# A helical minibinder on a MOSC domain-containing protein

The starting design is a 91-residue helical minibinder, modelled against a loop-rich surface of a MOSC domain-containing protein from Pseudomonadota.

Target sequence: MSGRLGGIARHDRPRGAVETLDHVSVSRELGVRGDLRGAIRPGKSGRRQVSLIEAESWQAALAALQLSADQWLPWHVRRANLLVEGIRLPREAGKVIAIGSTLRIETTCECDPCSRMDEILPGLKLALMLDWRGGVLGRVLTDGEIAIGDEVRIEE

Starting design: MDFDEFLEKYNLTEEEFVEKMIEYAKDKFSSFDVKKFRKETDDMDEEDKFHALIKFIMKRASEEEIGKMGKDVLGADPKEFLDWFDDMQDF

Co-folded model of the target and the binder:
């Protein structure tokens, strides 16, 4: 079963403006290039280096708040790095997400939503907490160049 | 401001800050089990331990209580600490 990379985003500081991209370099040293959490200092685990969210989880969170299509919020309001479509990401650490030809990301933990989600839309934090809808965190195992439309799969 | 920049401002090591936060959580939250926390986080670096403490505290404390924690633990301005603490959440 495979999915597709549907979006790429980054921001360079807490509460900073989110930039969406059509393609980006992702590396073990720097994560998603330009992202505030991408660089791993020596001796650090990198557990929060890259964040991924399922398009279906974002849609389910908004649907739980009974939003109609014309009330739609774009996925990058979540402030995650990578949007994946048509695939269920592992809800556990130690799995490998493959994107495009070379990028490999090891899952580490759930990406917990913070209180700022409720500032955007009341109830959004709680809606994102169910079933890891808020996303999955990981660290880069193998560098890659990725673009919207790249295949996403879970390796064993 | 990232984790290291914040700690430098208050002249603390990562280890010192995490220990201060553990002691505060022990005193403030009767549900906080120090032995269980240490066992569950034994293989984490100090920044990861801090993020685990964030998860525990954010589920149980009001914004006012978090601001007061920053003042009590560090002498920090309550609003400044709350904003930083919120920023240190994963998202």
């Amino acid at each position: 079963m495979s999915g597709r990379l549907g979006g790429i985003a980054r921001h360079d500081r807490p509460r900073g403006a989110v930039e969406t991209l059509d393609h980006v370099s992702v590396s073990r040293e720097l994560g998603v290039r330009g992202d505030l959490r991408g660089a791993i200092r020596p001796g650090k685990s990198g557990r929060r280096q890259v964040s991924l969210i399922e398009a279906e989880s974002w849609q389910a969170a908004l649907a739980a708040l009974q939003l109609s299509a014309d009330q739609w919020l774009p996925w990058h309001v979540r402030r995650a790095n990578l949007l994946v479509e048509g695939i269920r990401l592992p809800r556990e650490a130690g799995k490998v997400i493959a994107i495009g030809s070379t990028l490999r990301i090891e899952t580490t933990c759930e990406c917990d939503p913070c209180s700022r989600m409720d500032e955007i839309l009341p109830g959004l934090k709680l809606a994102l907490m169910l079933d890891w809808r808020g996303g999955v965190l990981g660290r880069v195992l193998t560098d890659g160049e990725i673009a919207i439309g790249d295949e996403v799969r879970i390796e064993e | 401001m990232d984790f290291d920049e914040f700690l430098e401002k208050y002249n603390l090591t990562e280890e010192e800050f995490v220990e201060k936060m553990i002691e505060y959580a022990k005193d403030k939250f009767s549900s906080f089990d120090v032995k269980k926390f240490r066992k569950e986080t034994d293989d984490m670096d100090e920044e990861d331990k801090f993020h685990a403490l964030i998860k525990f505290i954010m589920k149980r404390a009001s914004e006012e209580e978090i601001g007061k924690m920053g003042k009590d633990v560090l002498g920090a301005d309550p609003k400044e600490f709350l904003d930083w603490f919120d920023d240190m959440q994963d998202f």

The binder sits mainly on helix 4, helix 6 and its C-terminal tail. Its acidic side chains meet target Arg15, Arg41, Arg47, Arg48 and Arg116, while its terminal residue lies among target Arg37, Ser51 and Cys111. Every structure and every effect on binding described here comes from computation, not experiment. Each design is compared with the parent sequence, the best one up to that point.

## The rim and the terminal pocket

The D45N edit changes binder Asp45, a loop residue that hydrogen-bonds to the backbone of target Ser45. It is predicted to destabilize the complex and is dropped. Asn45 cannot be placed with confidence, so the loss of charge near a basic surface is only a possible cause.

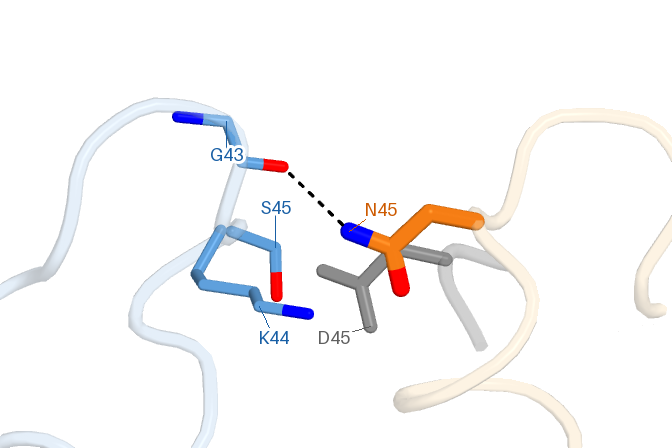
D45N, with the old side chain in gray, the new one in orange, and target Gly43, Lys44 and Ser45 in blue. In every panel, a dashed line is a polar contact in that particular model; a bond that most other predictions lack is treated as absent in the text.

F91M replaces the binder's terminal Phe91, which rests against target Arg37, Ser51 and Cys111 and hydrogen-bonds through its backbone to Arg78 and Cys114. Predicted stability is essentially unchanged, and the parent sequence stays. Met91 lies against target Arg79, and the backbone of binder Gln89 gains a hydrogen bond to target Arg48, apparently an even trade.

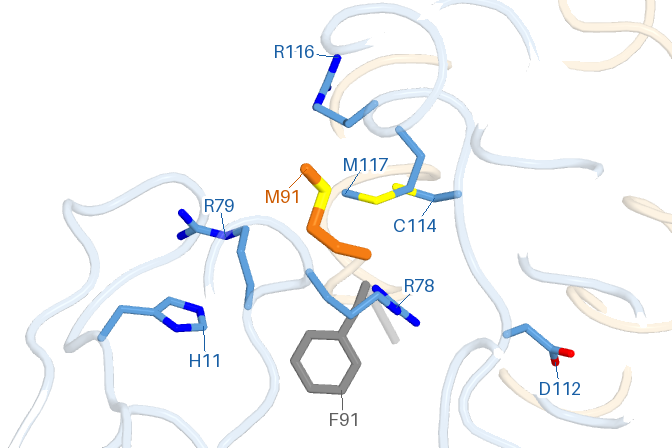
F91M, with target residues including Arg78, Arg79 and Cys114.

In helix 4, H51E puts glutamate in place of a histidine that leans on target Arg48. The complex is predicted to be destabilized, so His51 stays. The position of Glu51 is uncertain, leaving the cause open, but a nearby arginine evidently does not guarantee that an acid will suit.

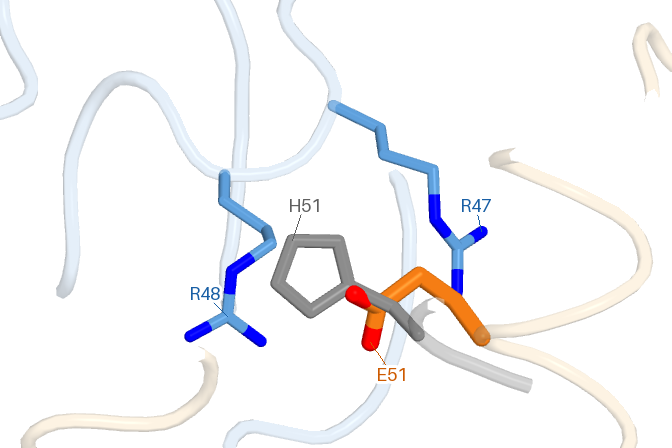
H51E beside target Arg47 and Arg48.

F91I again removes the ring that contacts target Arg37, Ser51 and Cys111. This edit is predicted to stabilize the complex greatly, and the design becomes the parent sequence. Ile91 nestles against target Arg79, Ala80 and Cys111, with its backbone hydrogen-bonded to His11. Binder Asp86 gains contact with target Ser115, and the backbones of binder Gln89 and Asp90 bond to target Arg48. Since methionine also reaches Arg79, the advantage probably lies in isoleucine's compact, branched shape, which may seat the whole tail better.

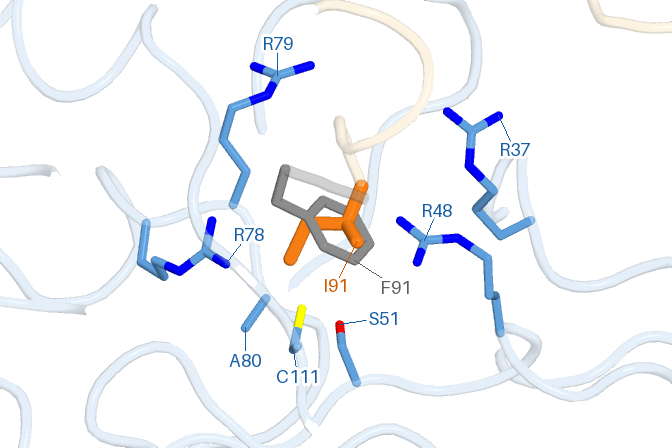
F91I, with target residues including Arg79, Ala80 and Cys111.

I91Y exchanges that isoleucine, in contact with target Arg79, Ala80 and Cys111, for tyrosine. Strong destabilization is predicted, and Ile91 is kept. Tyr91 touches target Arg37, Arg79 and Cys111 but not Ala80, and the backbone bonds from binder Gln89 and Asp90 to target Arg48 disappear. A bulky ring seems to push the tail back toward its arrangement with phenylalanine.

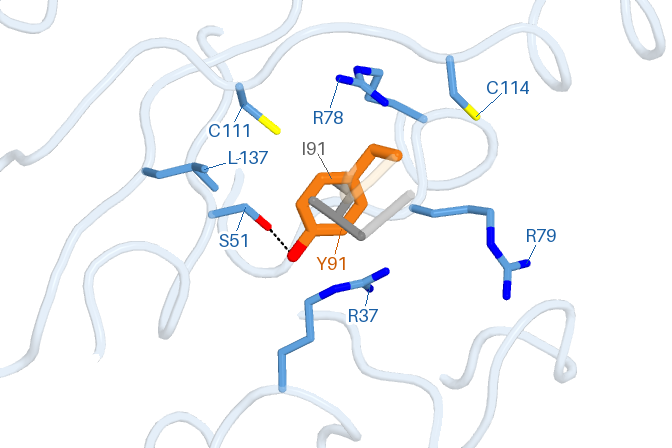
I91Y, with target residues including Arg37, Arg79 and Cys111.

## Around the target's Cys111–Cys114 loop

Binder Asp86, in helix 6, touches target Cys114 and hydrogen-bonds to both the backbone and side chain of Ser115. The D86L edit is predicted to destabilize the complex and is not retained. Leu86 rests on target Arg116, but its side chain cannot hydrogen-bond. That loss may contribute, along with the loss of salt bridges from helix 4 to target Lys44 and Glu110.

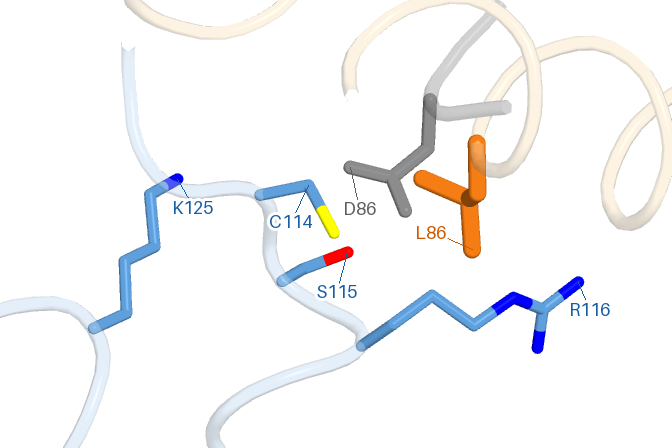
D86L near target Cys114, Ser115, Arg116 and Lys125.

K55S shortens binder Lys55, which forms salt bridges from helix 4 to target Glu110 and Asp112. Predicted to stabilize the complex, this edit joins F91I in the parent sequence. Ser55 hydrogen-bonds to target Asp112, binder Met58 settles against the same residue, and binder Lys59 takes over the salt bridges. The small side chain probably makes room for its neighbors while preserving a polar contact.

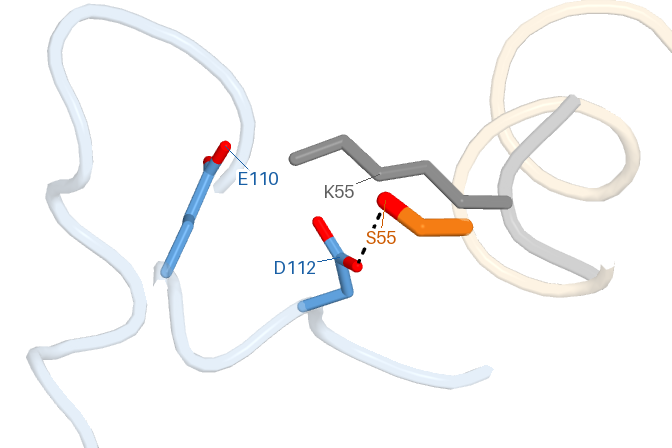
K55S facing target Glu110 and Asp112.

S55D replaces the hydroxyl that bonds to target Asp112 with a carboxylate. The prediction is a sharply destabilized complex, so Ser55 remains. Binder Asp55 sits close to target Asp112, making charge repulsion the likely cause: this is an acidic patch on a largely basic surface.

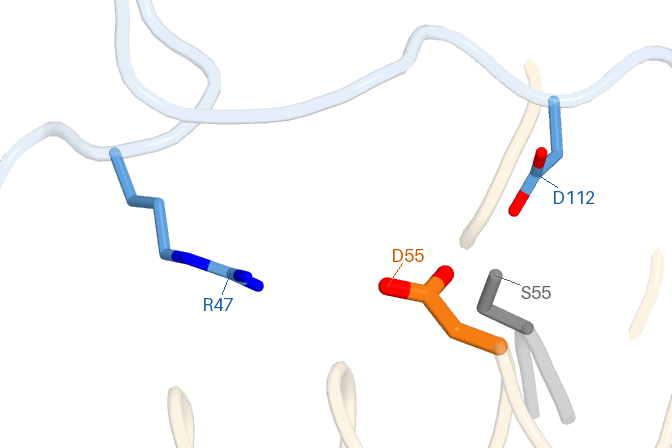
S55D with target Arg47 and Asp112.

D86L is now made in the parent sequence carrying Ser55, where Asp86 still touches target Cys114 and bonds to Ser115. This time predicted stability hardly moves, and the edit is not adopted. Leu86 again meets target Arg116, while binder Met58 shifts to target Cys114 and Lys125 and binder Lys59 loses its salt bridges. Gains and losses may cancel, suggesting that the value of Asp86 depends on its context.

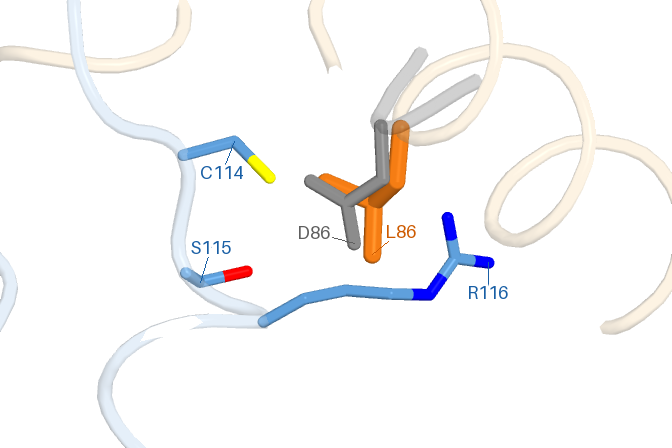
D86L in the Ser55 background, with target Cys114, Ser115 and Arg116.

## The arginine-bearing loops and the helices facing them

M88V alters binder Met88 in helix 6, which only grazes target Arg48. The edit is predicted to destabilize the complex and is set aside. Val88 just brushes target Arg37, binder Asp90 loses its backbone bond to that arginine, and binder Ile91 leaves target Arg79 and Ala80. Valine is less suited to helices than methionine and may disturb the path into the tail.

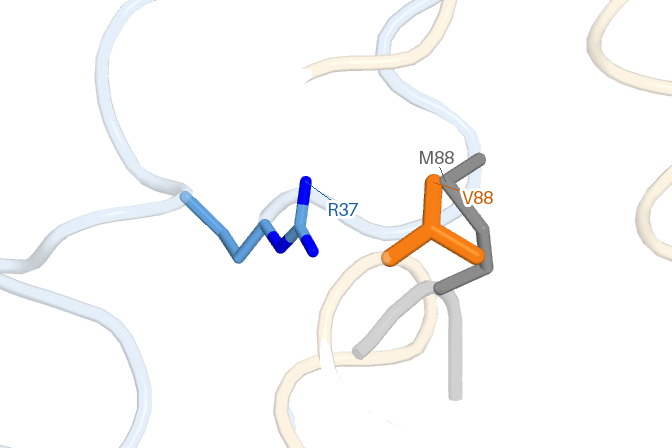
M88V near target Arg37.

Binder Asp48, in helix 4, hydrogen-bonds to target Ser45 and lies against Arg47 in a salt bridge. D48Q is predicted to destabilize the complex severely, leaving the parent sequence unchanged. Gln48 keeps the hydrogen bond and the packing but cannot form the salt bridge, which points to negative charge as the important feature.

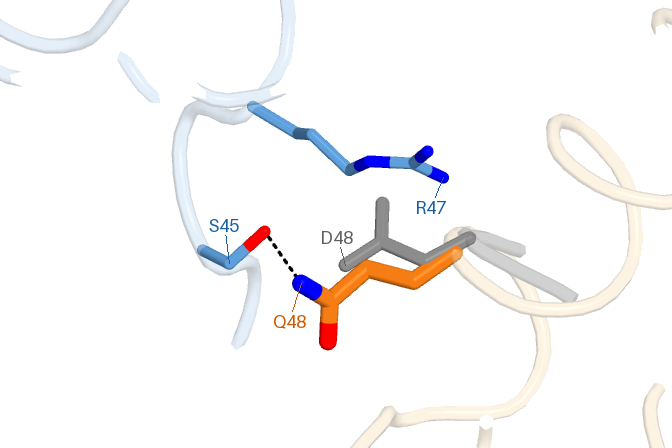
D48Q beside target Ser45 and Arg47.

D48W places a large ring where the same aspartate meets target Ser45 and Arg47. Destabilization is again predicted, though less than with glutamine, and Asp48 stays. Trp48 spreads over target Ser45, Arg47 and Thr108, while binder His51 moves from target Arg48 to Arg47. The broader contact may partly repay the missing charge.

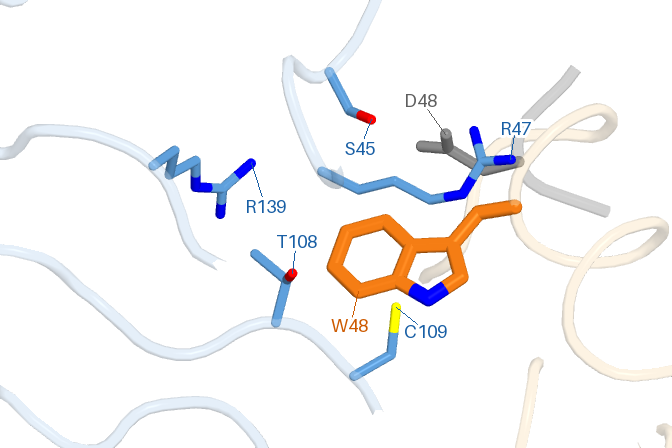
D48W, with target residues including Ser45, Arg47 and Thr108.

In helix 6, D87Y removes an aspartate that forms salt bridges with target Arg15 and Arg116. This design is predicted to form a less stable complex and is not carried forward. Tyr87 lies on target Pro14, and binder Ile91 loses touch with target Arg79 and Ala80. Either the lost charge or the displaced tail could be responsible.

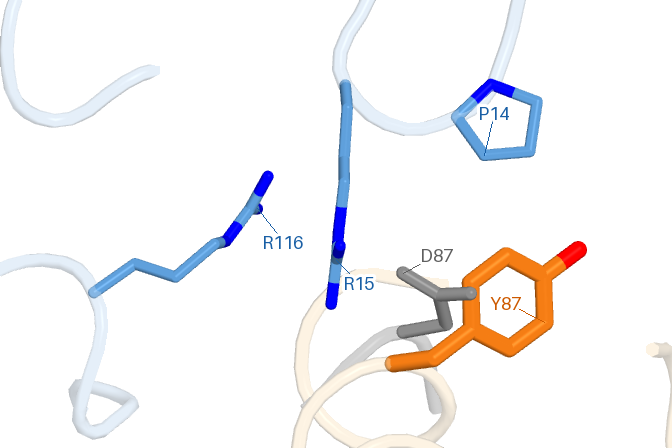
D87Y with target Pro14, Arg15 and Arg116.

D87Q swaps the same partner of target Arg15 and Arg116 for a neutral amide. The predicted effect is negligible, and the parent sequence keeps Asp87. Gln87 finds no lasting partner, but binder Asp86 pairs with target Lys125 and binder Ile91 keeps its contacts. The penalty for tyrosine therefore probably owes more to its bulk and the shifted tail than to charge.

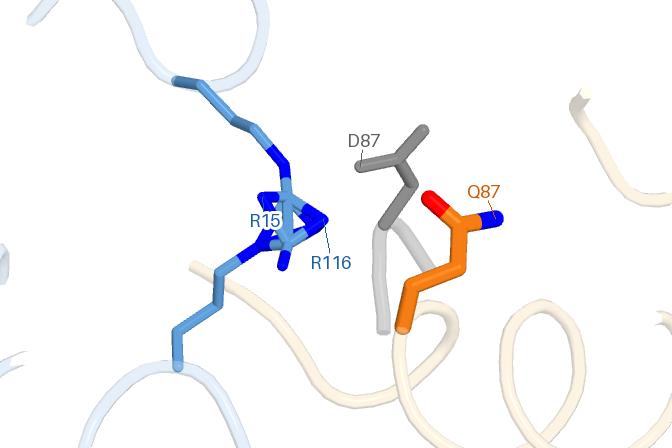
D87Q near target Arg15 and Arg116.

F85K changes binder Phe85, a helix 6 residue with no persistent contact with the target. The edit is predicted to stabilize the complex and is kept. Lys85 makes no lasting contact either, although binder Glu63 gains a salt bridge to target Lys125. The effect may be indirect, and the contacts do not establish how it arises.

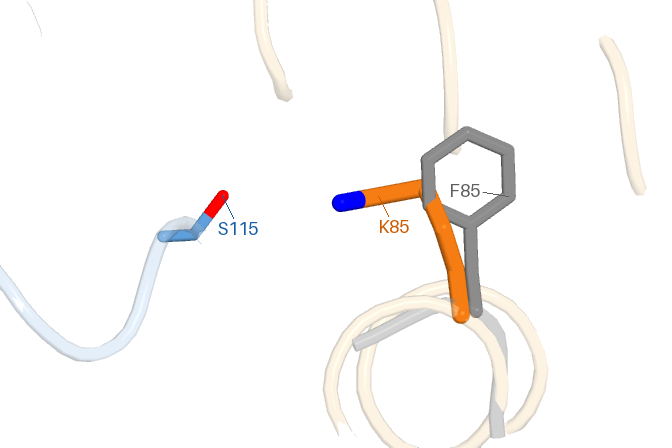
F85K with target Ser115.

## The interface as a whole

The best design overall is K55S+F85K+F91I, which is predicted to form a far more stable complex than the starting design.

Final design: MDFDEFLEKYNLTEEEFVEKMIEYAKDKFSSFDVKKFRKETDDMDEEDKFHALISFIMKRASEEEIGKMGKDVLGADPKEFLDWKDDMQDI

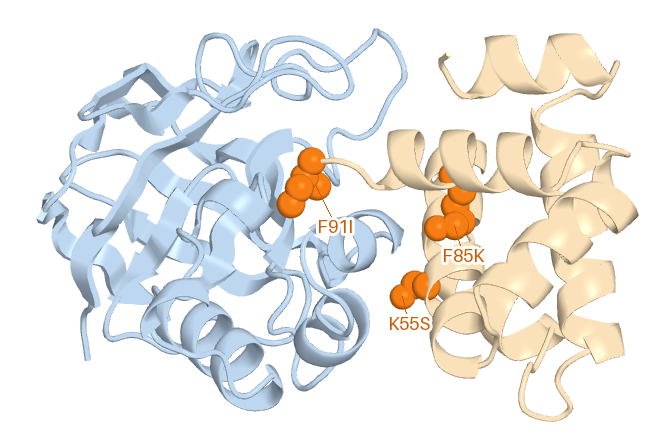
The final complex, with the target in pale blue, the binder in pale orange, and side chains that differ from the start as orange spheres.

The predictions favor a binder that ends in a compact, branched hydrophobic residue, with Ile91 against target Ser51, Arg79, Ala80 and Cys111. On helix 4 they favor a negative charge at position 48 near target Arg47, histidine at 51 against target Arg48, and a small, neutral hydrogen-bonding residue at 55, which leaves binder Lys59 to pair with target Glu110 and Asp112. On helix 6 they prefer lysine to phenylalanine at 85 and methionine to valine at 88. Aspartate is the safer choice at 86, while 87 accepts aspartate or glutamine.

The same predictions argue against aromatic rings at binder positions 87 and 91, acids at 51 and 55, and removing the charge at 45 or 48. They favor matching charge patch by patch while keeping the binder's tail seated in its pocket.